A shallow, mostly greasy surface is awkward to bind: small nonpolar side chains offer little to grip, yet the exposed backbone and polar groups around them must still find partners. That is the problem posed by this thioesterase family protein from Micrococcaceae, whose site is built largely from helical alanine, valine, proline and tryptophan, with acidic and amide side chains nearby. The binder is a nanobody, a single antibody domain that makes contact mainly through three loops, CDR1 to CDR3. Both the structures and every effect on binding described here come from a structure prediction model; none has been measured at the bench.

Target sequence: MSPTEVPEHAFTCELQVRWSDQDVNEHVNNSRILTLTEEARVQATKAWTGVVPDARVVRALNVSFEHPIHYGPALIAHVWISRIGTSSFTFSHTLSQDGVRCAYIEATVVTIDPETKQSRPLSDQLRAALVPQLAAESVTGPGN
Starting nanobody sequence: EVQLVESGGGLVQAGGSLRLSCVASGILDEKGGLAWYRQPPGNERDWVATIVRTLTFYADSVKGRFTVSRDNAKNTLYLQMNSLEPEDTATYYCWDQSNQIWGQGTLVTVSS

A model of the two together, with the target as the first chain:
């Protein structure tokens, strides 16, 4: 995959790596990287919506592990939206240390009705919060 | 740093109108979302309306009665509130998504 350009207004946060997240080679374990990535998108969602959590599930992850992540240097996440659909949307994340991109992650999320567990369309509030975060201008909605 | 100041709140009779303003101390990003939220007494903060560039989004409870707009030259977000109901009583906050900042709020009281 070609380098994904991080949008100017991407959400940025520092993720907390623990010494114990490393394996015997002093590399943060890949499963721990996914947990850290989830933290980044939770923080991003709160920042984008202000106050409203949504019931949602992850339907797909695509991950490129490009360089080892270590304990010590700050781990910086950038998070944005790469696609908005009718009942789903896709987060893009980069994780970097010392200015080097170490991982690229896409997570496709589906909004659900918490009582029935069925997918439902994005609320107008959520859609309004996601639109400014879209890196590409191809927004797919009903009737497009 | 950007700061947001709301104004225009007050006491109004049911059926009346108010126009709220939110003035930014810095440049508002035209591509970012600007929103109004409200917090009724004793309740959580609820979303009211958002403007992103030229797109507007409204909560169902205010559609047709409220209009969000912006004046980029004045760094100002507006909320025109018509046909006010007692249920619209709340502290109204503006929110700048790009800078992730809230205003301090302006109180709107709608008496029946």
């Amino acid at each position: 995959m070609s380098p994904t350009e991080v949008p100017e207004h991407a959400f940025t946060c520092e993720l907390q790596v623990r010494w114990s997240d490393q394996d015997v080679n002093e590399h943060v374990n890949n499963s721990r990287i996914l947990t850290l990535t989830e933290e980044a998108r939770v923080q991003a969602t709160k920042a984008w919506t202000g106050v409203v959590p949504d019931a949602r599930v992850v339907r797909a992850l695509n991950v490129s592990f490009e360089h080892p992540i270590h304990y010590g240097p700050a781990l910086i996440a950038h998070v944005w939206i790469s696609r908005i659909g009718t009942s789903s949307f896709t987060f893009s994340h980069t994780l970097s240390q010392d200015g080097v991109r170490c991982a690229y992650i896409e997570a496709t999320v589906v909004t659900i009705d918490p009582e029935t567990k069925q997918s439902r369309p994005l609320s107008d509030q959520l859609r309004a919060a996601l639109v400014p975060q879209l890196a590409a201008e191809s927004v797919t909605g009903p009737g497009n | 740093e950007v700061q947001l100041v709301e104004s225009g709140g007050g006491l109004v009779q049911a059926g009346g109108s108010l126009r709220l303003s939110c003035v930014a101390s810095g440049i508002l990003d035209e591509k970012g979302g600007l929103a109004w939220y409200r917090q009724p007494p004793g309740n959580e903060r609820d979303w009211v309306a958002t403007i992103v560039r030229t797109l507007t989004f409204y909560a169902d409870s205010v559609k047709g009665r409220f209009t969000v707009s912006r004046d980029n030259a004045k760094n100002t977000l507006y909320l025109q509130m018509n046909s006010l109901e007692p249920e619209d009583t709340a502290t109204y906050y503006c929110w700048d998504q790009s800078n992730q900042i809230w205003g301090q709020g302006t109180l709107v009281t709608v008496s029946s």

Numbering runs sequentially along each chain, not by an antibody scheme. In the starting model, nanobody Gln97 in CDR3 is the polar center: its side chain hydrogen bonds to the backbone of target Trp48 and Ala129 and to target Gln133. Around it, nanobody Trp95 covers target Ala47 and Gly50, while Val52, Thr50 and Phe57 in CDR2 lie against target Pro132 and Ala128. At the edge, framework Lys63 forms a salt bridge with target Asp124. This design is the first parent.

The first round combines p.Asp29Tyr in CDR1 with p.Gln97Glu in CDR3. The pair is expected to be a weaker binder, so the parent stays. Asp29 has no steady contact with the target, whereas Gln97 makes the hydrogen bonds described above and also touches target Trp48 and Pro132. The model does not settle on a reliable placement for the variant, so its new contacts cannot be read. Glutamate's negative charge may suit this neutral pocket of hydrogen bonds less well than glutamine's amide, though the pair leaves the blame undivided.

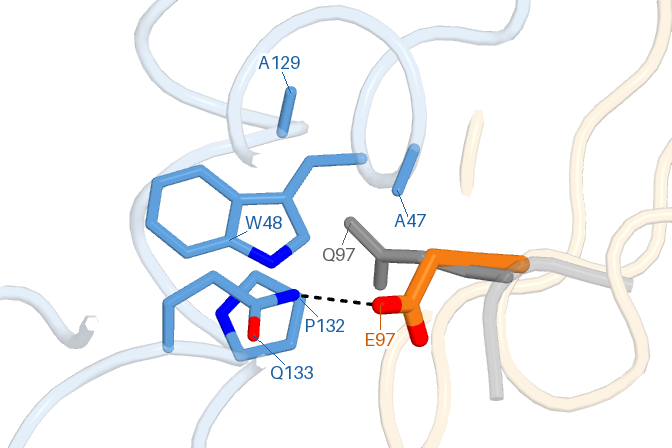
Nanobody p.Gln97Glu, with the old side chain in gray, the new one in orange, and target Ala47, Trp48, Ala129, Pro132 and Gln133 in blue. Dashes in these pictures mark polar contacts in a single prediction; only those that persist from model to model count as bonds in the text.

Next come p.Lys31Gln in CDR1 and p.Trp95Gly in CDR3. Together they are expected to give a much weaker binder, and the parent is kept. Lys31 only grazes target Pro132, but Trp95 lies over target Ala47 and Gly50. Glycine has no side chain with which to cover them, which probably matters here. The variant's own arrangement is too uncertain to show what replaces those contacts, or how much the loss of lysine contributes.

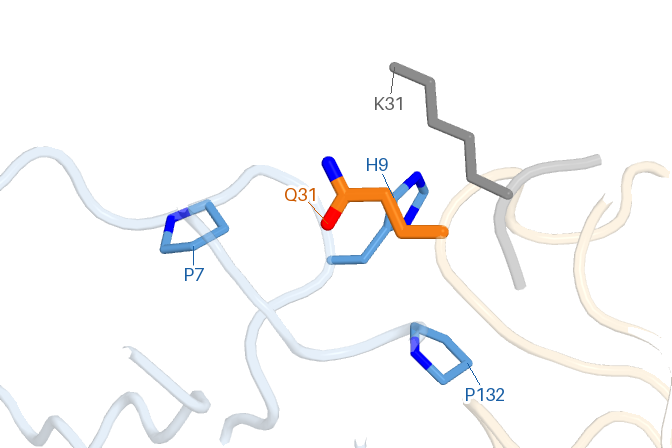
Nanobody p.Lys31Gln, with the variant laid onto the parent's pose, near target Pro7, His9 and Pro132.

The third round pairs p.Asp29Glu with p.Trp95Phe. This variant is expected to be a weaker binder; the parent does not change. The first mutation keeps the negative charge at a CDR1 position that has no steady target contact. The second keeps an aromatic ring over target Ala47 and Gly50 but makes it smaller. Phenylalanine may simply cover less of that surface than tryptophan. The prediction gives no dependable view of the new contacts, and the two changes are not separated.

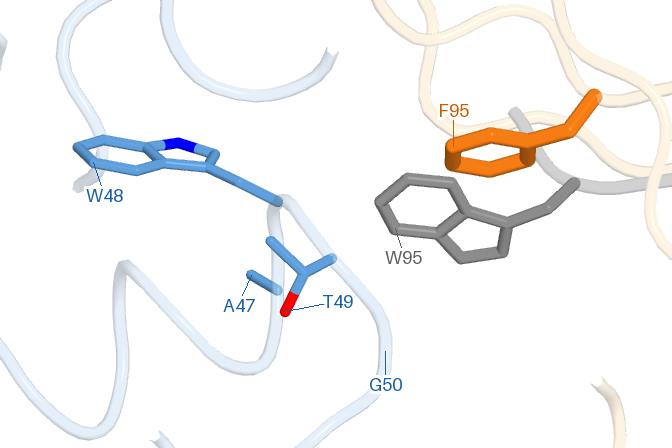
Nanobody p.Trp95Phe beside target Ala47, Trp48, Thr49 and Gly50.

Now two CDR3 residues change at once, p.Trp95Val and p.Gln97Trp. A much weaker binder is expected, and the parent carries on. Position 95 exchanges a broad aromatic side chain for a small branched one, while position 97 exchanges a hydrogen-bonding amide for a bulky, mostly nonpolar ring system. Tryptophan is unlikely to replace all of glutamine's hydrogen bonds to target Trp48, Ala129 and Gln133. With no trustworthy pose for the variant, neither mutation can be singled out.

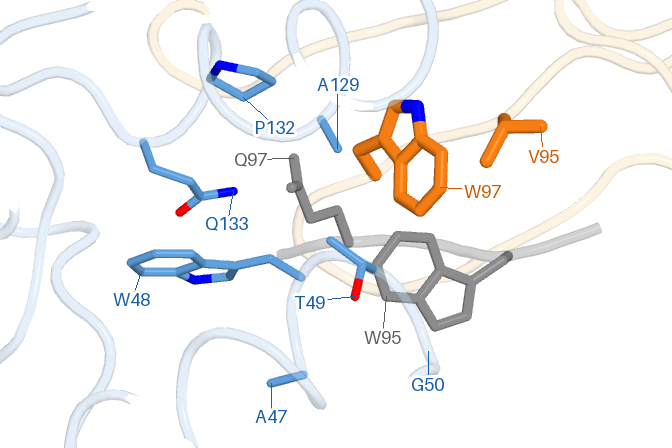
Nanobody p.Trp95Val and p.Gln97Trp, with target Ala47, Trp48, Thr49, Gly50, Ala129, Pro132 and Gln133.

Attention moves to CDR2 with p.Val52Leu and p.Phe57Leu. The double mutant is expected to be a much weaker binder, so it is set aside. In the parent, Val52 rests on target Pro132 and Phe57 on target Ala128. Both replacements are still nonpolar, so greasiness alone does not seem to be enough. Losing the aromatic ring at 57 may be part of the cost, but the model's uncertainty about the new interface leaves that open.

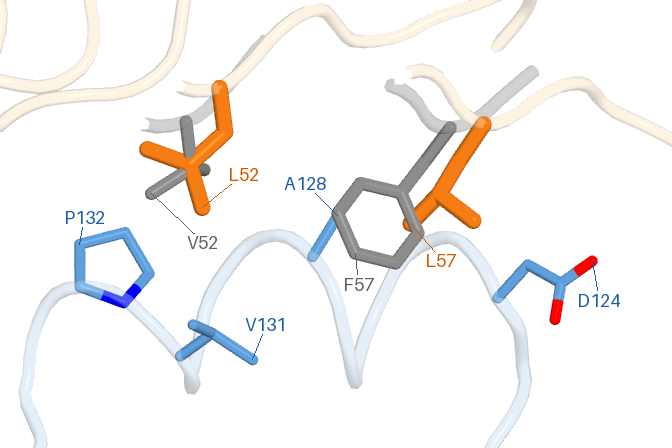
Nanobody p.Val52Leu and p.Phe57Leu, with target Asp124, Ala128, Val131 and Pro132.

In the following round, p.Val52Ile accompanies p.Gln97Tyr. The combination is expected to be a much weaker binder, and the parent remains in place. Isoleucine is a modest enlargement of valine beside target Pro132. Tyrosine is a larger departure: it is aromatic and has a hydroxyl, but it lacks the amide that lets Gln97 bond to target Trp48, Ala129 and Gln133 together. That lost amide is a plausible reason, although no clear interface emerges for the variant and the two effects are mixed.

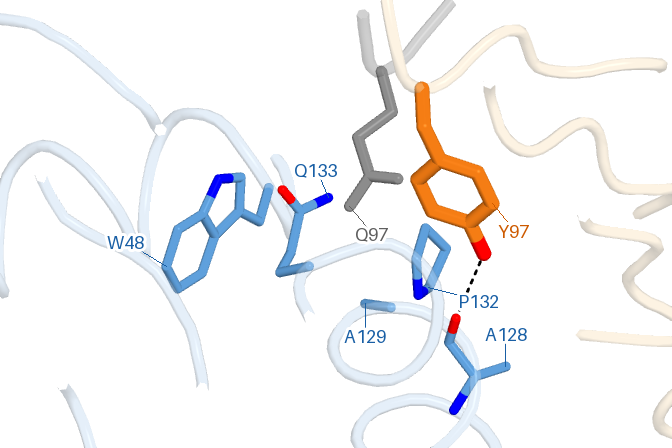
Nanobody p.Gln97Tyr, with target Trp48, Ala128, Ala129, Pro132 and Gln133.

A single mutation follows, p.Thr50Ile in CDR2. On its own it is expected to make a much weaker binder, and the parent is retained. Thr50 sits against target Ala128. Isoleucine is larger and gives up threonine's hydroxyl, so the likely difficulty is either extra bulk or lost polarity in a close-fitting spot. The prediction cannot place the new interface well enough to decide between them, but here the effect does belong to one residue.

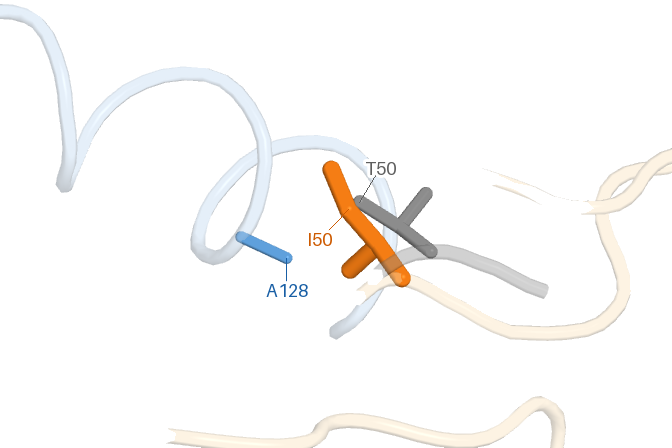
Nanobody p.Thr50Ile beside target Ala128.

The next variant carries p.Gly33Pro in CDR1 and p.Arg53Asn in CDR2. It is expected to be a much weaker binder, and the parent passes unchanged to the next round. Gly33 makes only slight contact with target Pro132, and Arg53 has no steady target contact, so lost contacts do not explain so large an effect. Proline is far more rigid than glycine and may disturb the shape of CDR1. That remains an inference, since the modelled interface is unclear and arginine's positive charge is removed at the same time.

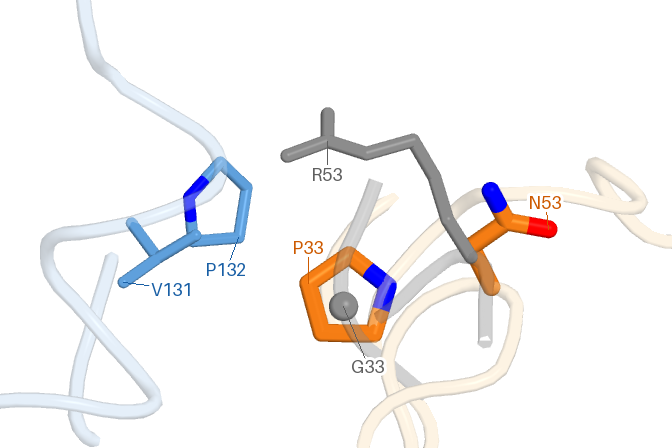
Nanobody p.Gly33Pro and p.Arg53Asn near target Val131 and Pro132.

Another lone CDR2 change is p.Leu55Phe. It is expected to be a weaker binder, and the parent holds its place. Leu55 lies at the margin, only just reaching target Val131. Phenylalanine is larger and aromatic, but the model finds no dependable arrangement in which that extra surface is put to use. The parent's faint contact offers little explanation for the drop; poor accommodation of the bigger ring is one possibility.

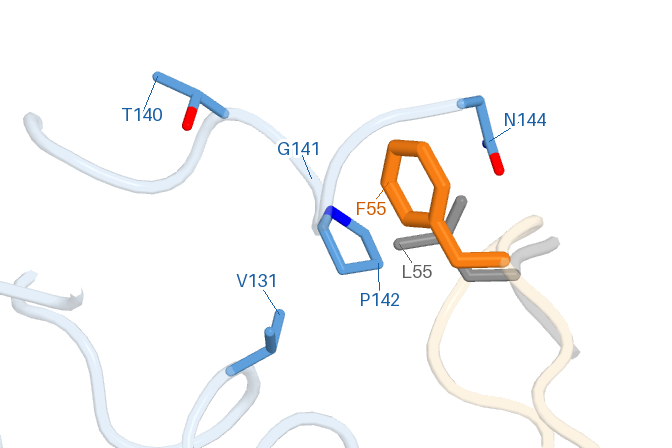
Nanobody p.Leu55Phe near target Val131, Thr140, Gly141, Pro142 and Asn144.

Positions 33 and 52 now change together, as p.Gly33Lys and p.Val52Ile. The result is expected to be a much weaker binder, and the parent is not replaced. Lysine brings a long, positively charged side chain to a place where glycine only skims target Pro132. A charge beside nonpolar proline may be poorly matched. Isoleucine, meanwhile, makes a small change to the side chain resting on that same proline. The variant's pose is not reliable, so their shares cannot be told apart.

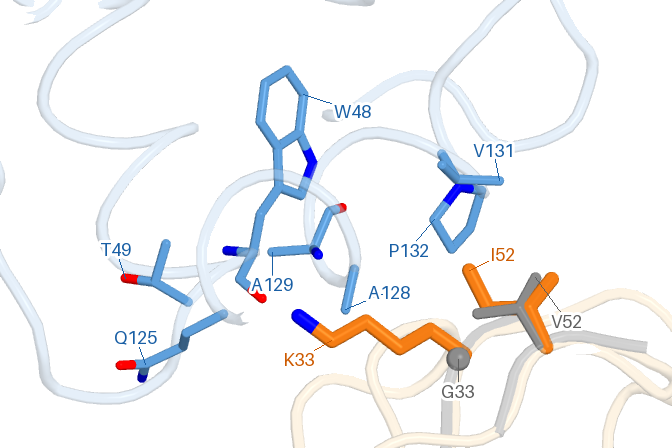
Nanobody p.Gly33Lys and p.Val52Ile, with the variant laid onto the parent's pose, near target Trp48, Thr49, Gln125, Ala128, Ala129, Val131 and Pro132.

The same two positions are changed again, this time as p.Gly33Ala and p.Val52Tyr. This pair is expected to be a stronger binder, and both mutations enter the new parent. Ala33 still only brushes target Pro132. Tyr52 covers target Val131 as well as Pro132, where Val52 reached the proline alone. Gln97 gives up its contact with Pro132 in exchange. The broader aromatic surface of Tyr52 is a reasonable explanation, but alanine's part is not isolated.

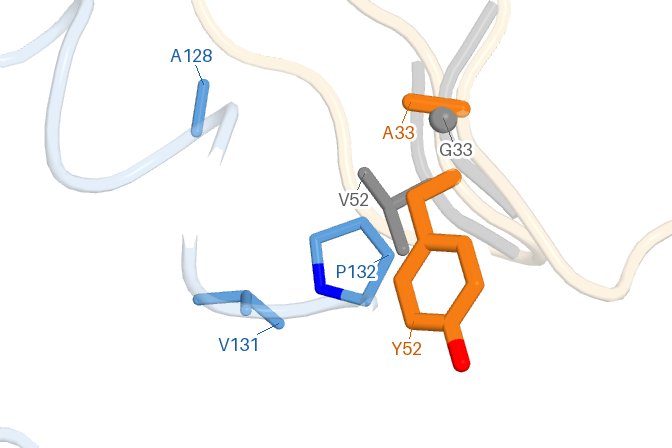
Nanobody p.Gly33Ala and p.Val52Tyr against target Ala128, Val131 and Pro132.

From this parent, the next round tests p.Ala33Asp with p.Gln100Asn. The variant is expected to be a much weaker binder, so the parent with Ala33 and Tyr52 continues. Aspartate places a negative charge near nonpolar target Pro132, which may be unfavorable. In CDR3, asparagine keeps glutamine's amide on a shorter side chain, where Gln100 lies against target Ala47. No firm pose is available to show whether either contact survives.

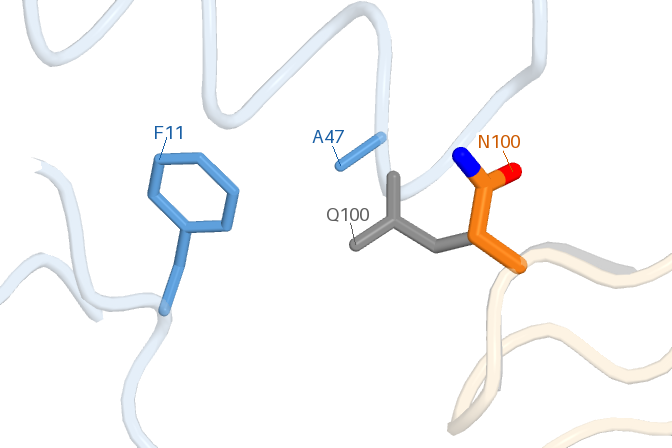
Nanobody p.Gln100Asn, with the variant laid onto the parent's pose, near target Phe11 and Ala47.

Then come p.Gly32Leu in CDR1 and p.Tyr58Gly in CDR2. The double mutant is expected to be about as strong a binder as the parent, which is therefore kept. Gly32 merely grazes target Pro132, and Leu32 has no steady contact. Position 58 remains at the fringe of target Asp124 with either residue. Elsewhere, Ala33 settles on Pro132 and Trp47 reaches target Ala128, while Gln97 loses its hydrogen bond to target Gln133. These gains and losses may roughly cancel.

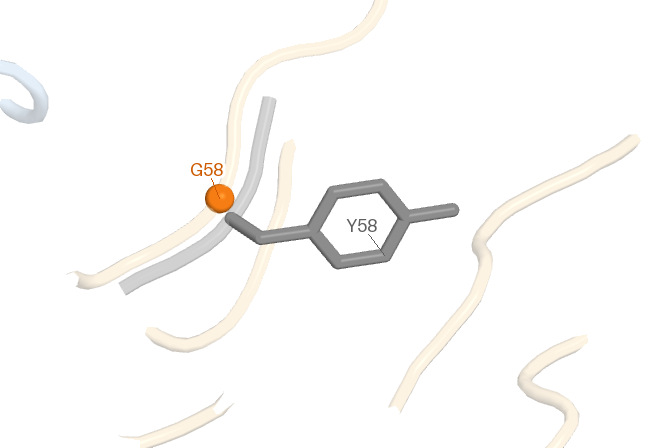
Nanobody p.Tyr58Gly, where no target residue lies close enough to be drawn.

A single mutation, p.Tyr52Leu, now tests the CDR2 tyrosine directly. It is expected to be a much weaker binder, and Tyr52 stays in the parent. Leucine still covers target Val131 and Pro132, so those contacts alone do not account for the result. Phe57 gains contact with target Asp124, but the salt bridge between nanobody Lys63 and Asp124 disappears. Losing that charge pairing, along with tyrosine's aromatic ring, may be what hurts.

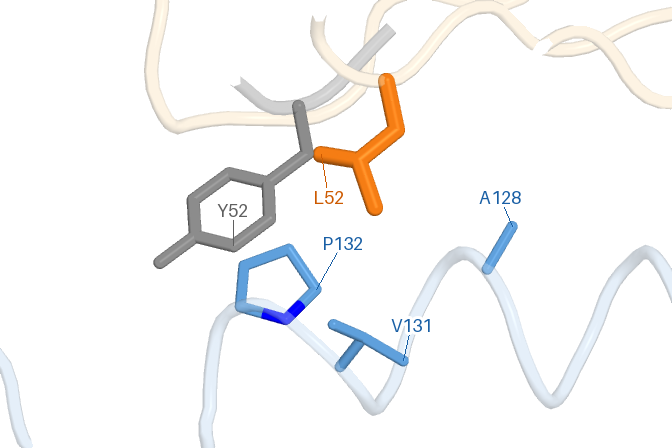
Nanobody p.Tyr52Leu against target Ala128, Val131 and Pro132.

Position 52 changes once more in p.Tyr52Val, joined by p.Gln100Arg. The pair is expected to be a weaker binder and does not displace the parent. Val52 keeps target Pro132 but loses Val131. Arg100 covers target Phe11 as well as Ala47, where Gln100 touched only the alanine. The close approach of two negative charges, nanobody Asp60 and target Asp124, is also relieved. These apparent improvements do not rescue the variant, perhaps because valine offers less surface than tyrosine.

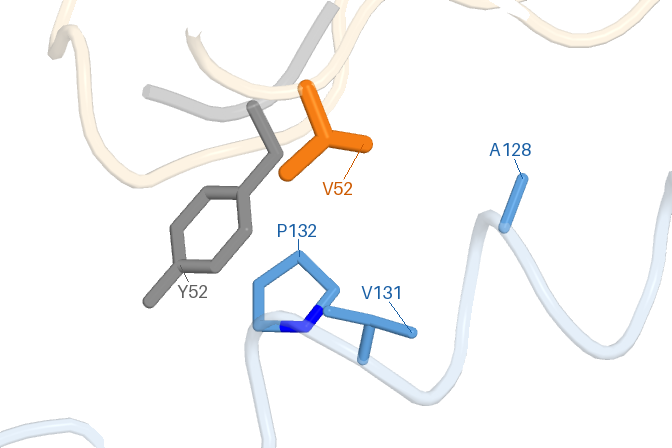
Nanobody p.Tyr52Val against target Ala128, Val131 and Pro132.

Another pair within CDR2 is p.Tyr52Ser and p.Tyr58Arg. It is expected to be a much weaker binder, and the parent again remains. Serine is small and polar, so it is poorly equipped to cover target Val131 and Pro132 as Tyr52 does. Arginine brings a positive charge near target Asp124, which might look attractive, but the model shows no dependable contact that would confirm a new salt bridge. The two contributions stay entangled.

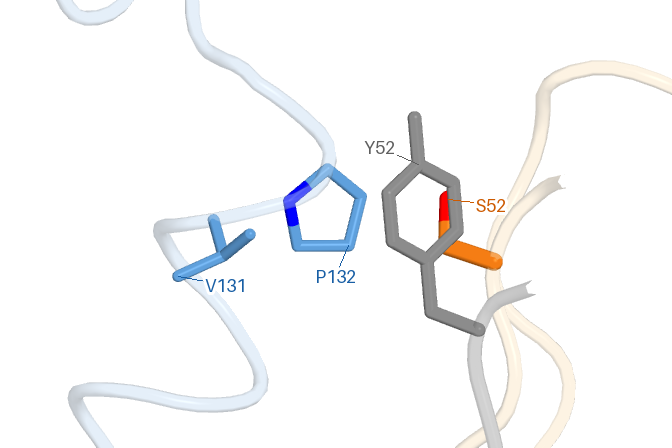
Nanobody p.Tyr52Ser near target Val131 and Pro132.

The next round returns to CDR1 with p.Asp29Ser and p.Lys31His. Together they are expected to give a stronger binder, and both are carried into the new parent. Position 29 has no steady target contact before or after. In this parent Lys31 forms a salt bridge with target Glu8; His31 instead hydrogen bonds to target His9 and lies against it. Contact between two aromatic side chains may more than repay the lost salt bridge, though the serine could also contribute.

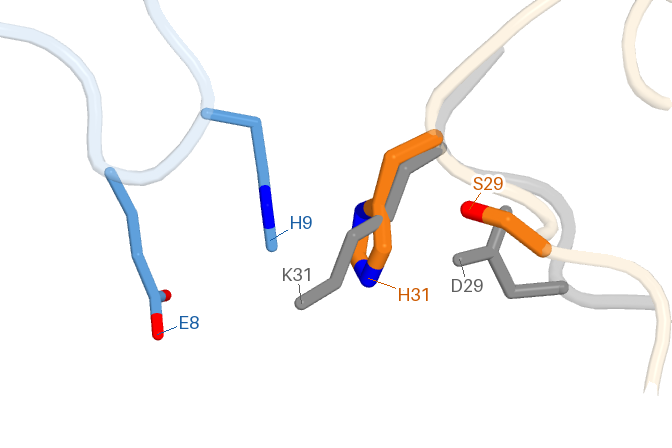
Nanobody p.Asp29Ser and p.Lys31His near target Glu8 and His9.

On that background, p.Phe57Trp is made alone in CDR2. It is expected to be a stronger binder and becomes part of the parent. Phe57 covers target Ala128; Trp57 covers Ala128 and also reaches Val131. Trp95 loses its contact with target Trp48 in the process. The larger aromatic surface at 57 probably outweighs that loss, and since nothing else changes, the gain can be assigned to this mutation.

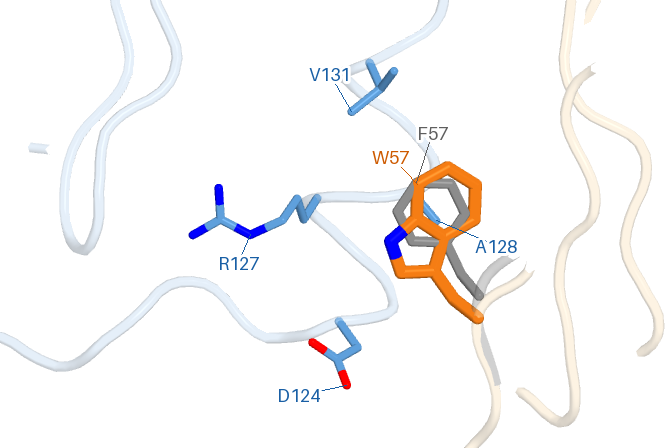
Nanobody p.Phe57Trp near target Asp124, Arg127, Ala128 and Val131.

The best design is this last parent, which carries Ser29, His31, Ala33, Tyr52 and Trp57. It is expected to be a much stronger binder than the starting nanobody, and its interface is modelled with confidence.

Final nanobody sequence: EVQLVESGGGLVQAGGSLRLSCVASGILSEHGALAWYRQPPGNERDWVATIYRTLTWYADSVKGRFTVSRDNAKNTLYLQMNSLEPEDTATYYCWDQSNQIWGQGTLVTVSS

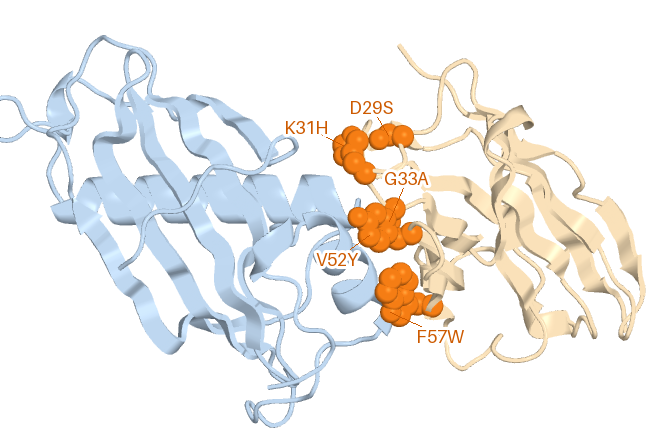
The whole final complex, with the target in pale blue, the nanobody in pale orange, and the side chains that differ from the start as orange spheres.

Taken together, the predictions favor broad aromatic side chains over the nonpolar patch of target Ala128, Val131 and Pro132. Tryptophan at 57 has the clearest support, because it improves on phenylalanine by itself. Tyrosine at 52 is also well supported: replacing it with leucine alone is costly, and valine and serine do no better in combination with other changes. Thr50, beside Ala128, is best left small, since isoleucine alone is strongly disfavored.

In CDR3, the predictions favor keeping Gln97 for its hydrogen bonds and Trp95 for its cover over the Thr49 and Gly50 region. Every replacement tried at either position is disfavored, though always alongside a second mutation. Gln100 also looks worth keeping, with the same caution. In CDR1, histidine at 31 offers a partner for target His9, and alanine at 33 is tolerated where proline, lysine and aspartate appear in weaker variants; these lessons too come from paired changes.

At the edge, Lys63 answers the negative charge of target Asp124, while nanobody Asp60 remains uncomfortably close to it. Neither was varied, nor were the framework contacts of Tyr37, Trp47 and Trp102, so their value is inferred from the modelled contacts alone. What to avoid is trimming the aromatic cover, giving up the amide at 97, or assuming that a larger side chain always helps: phenylalanine at 55 is predicted to weaken binding.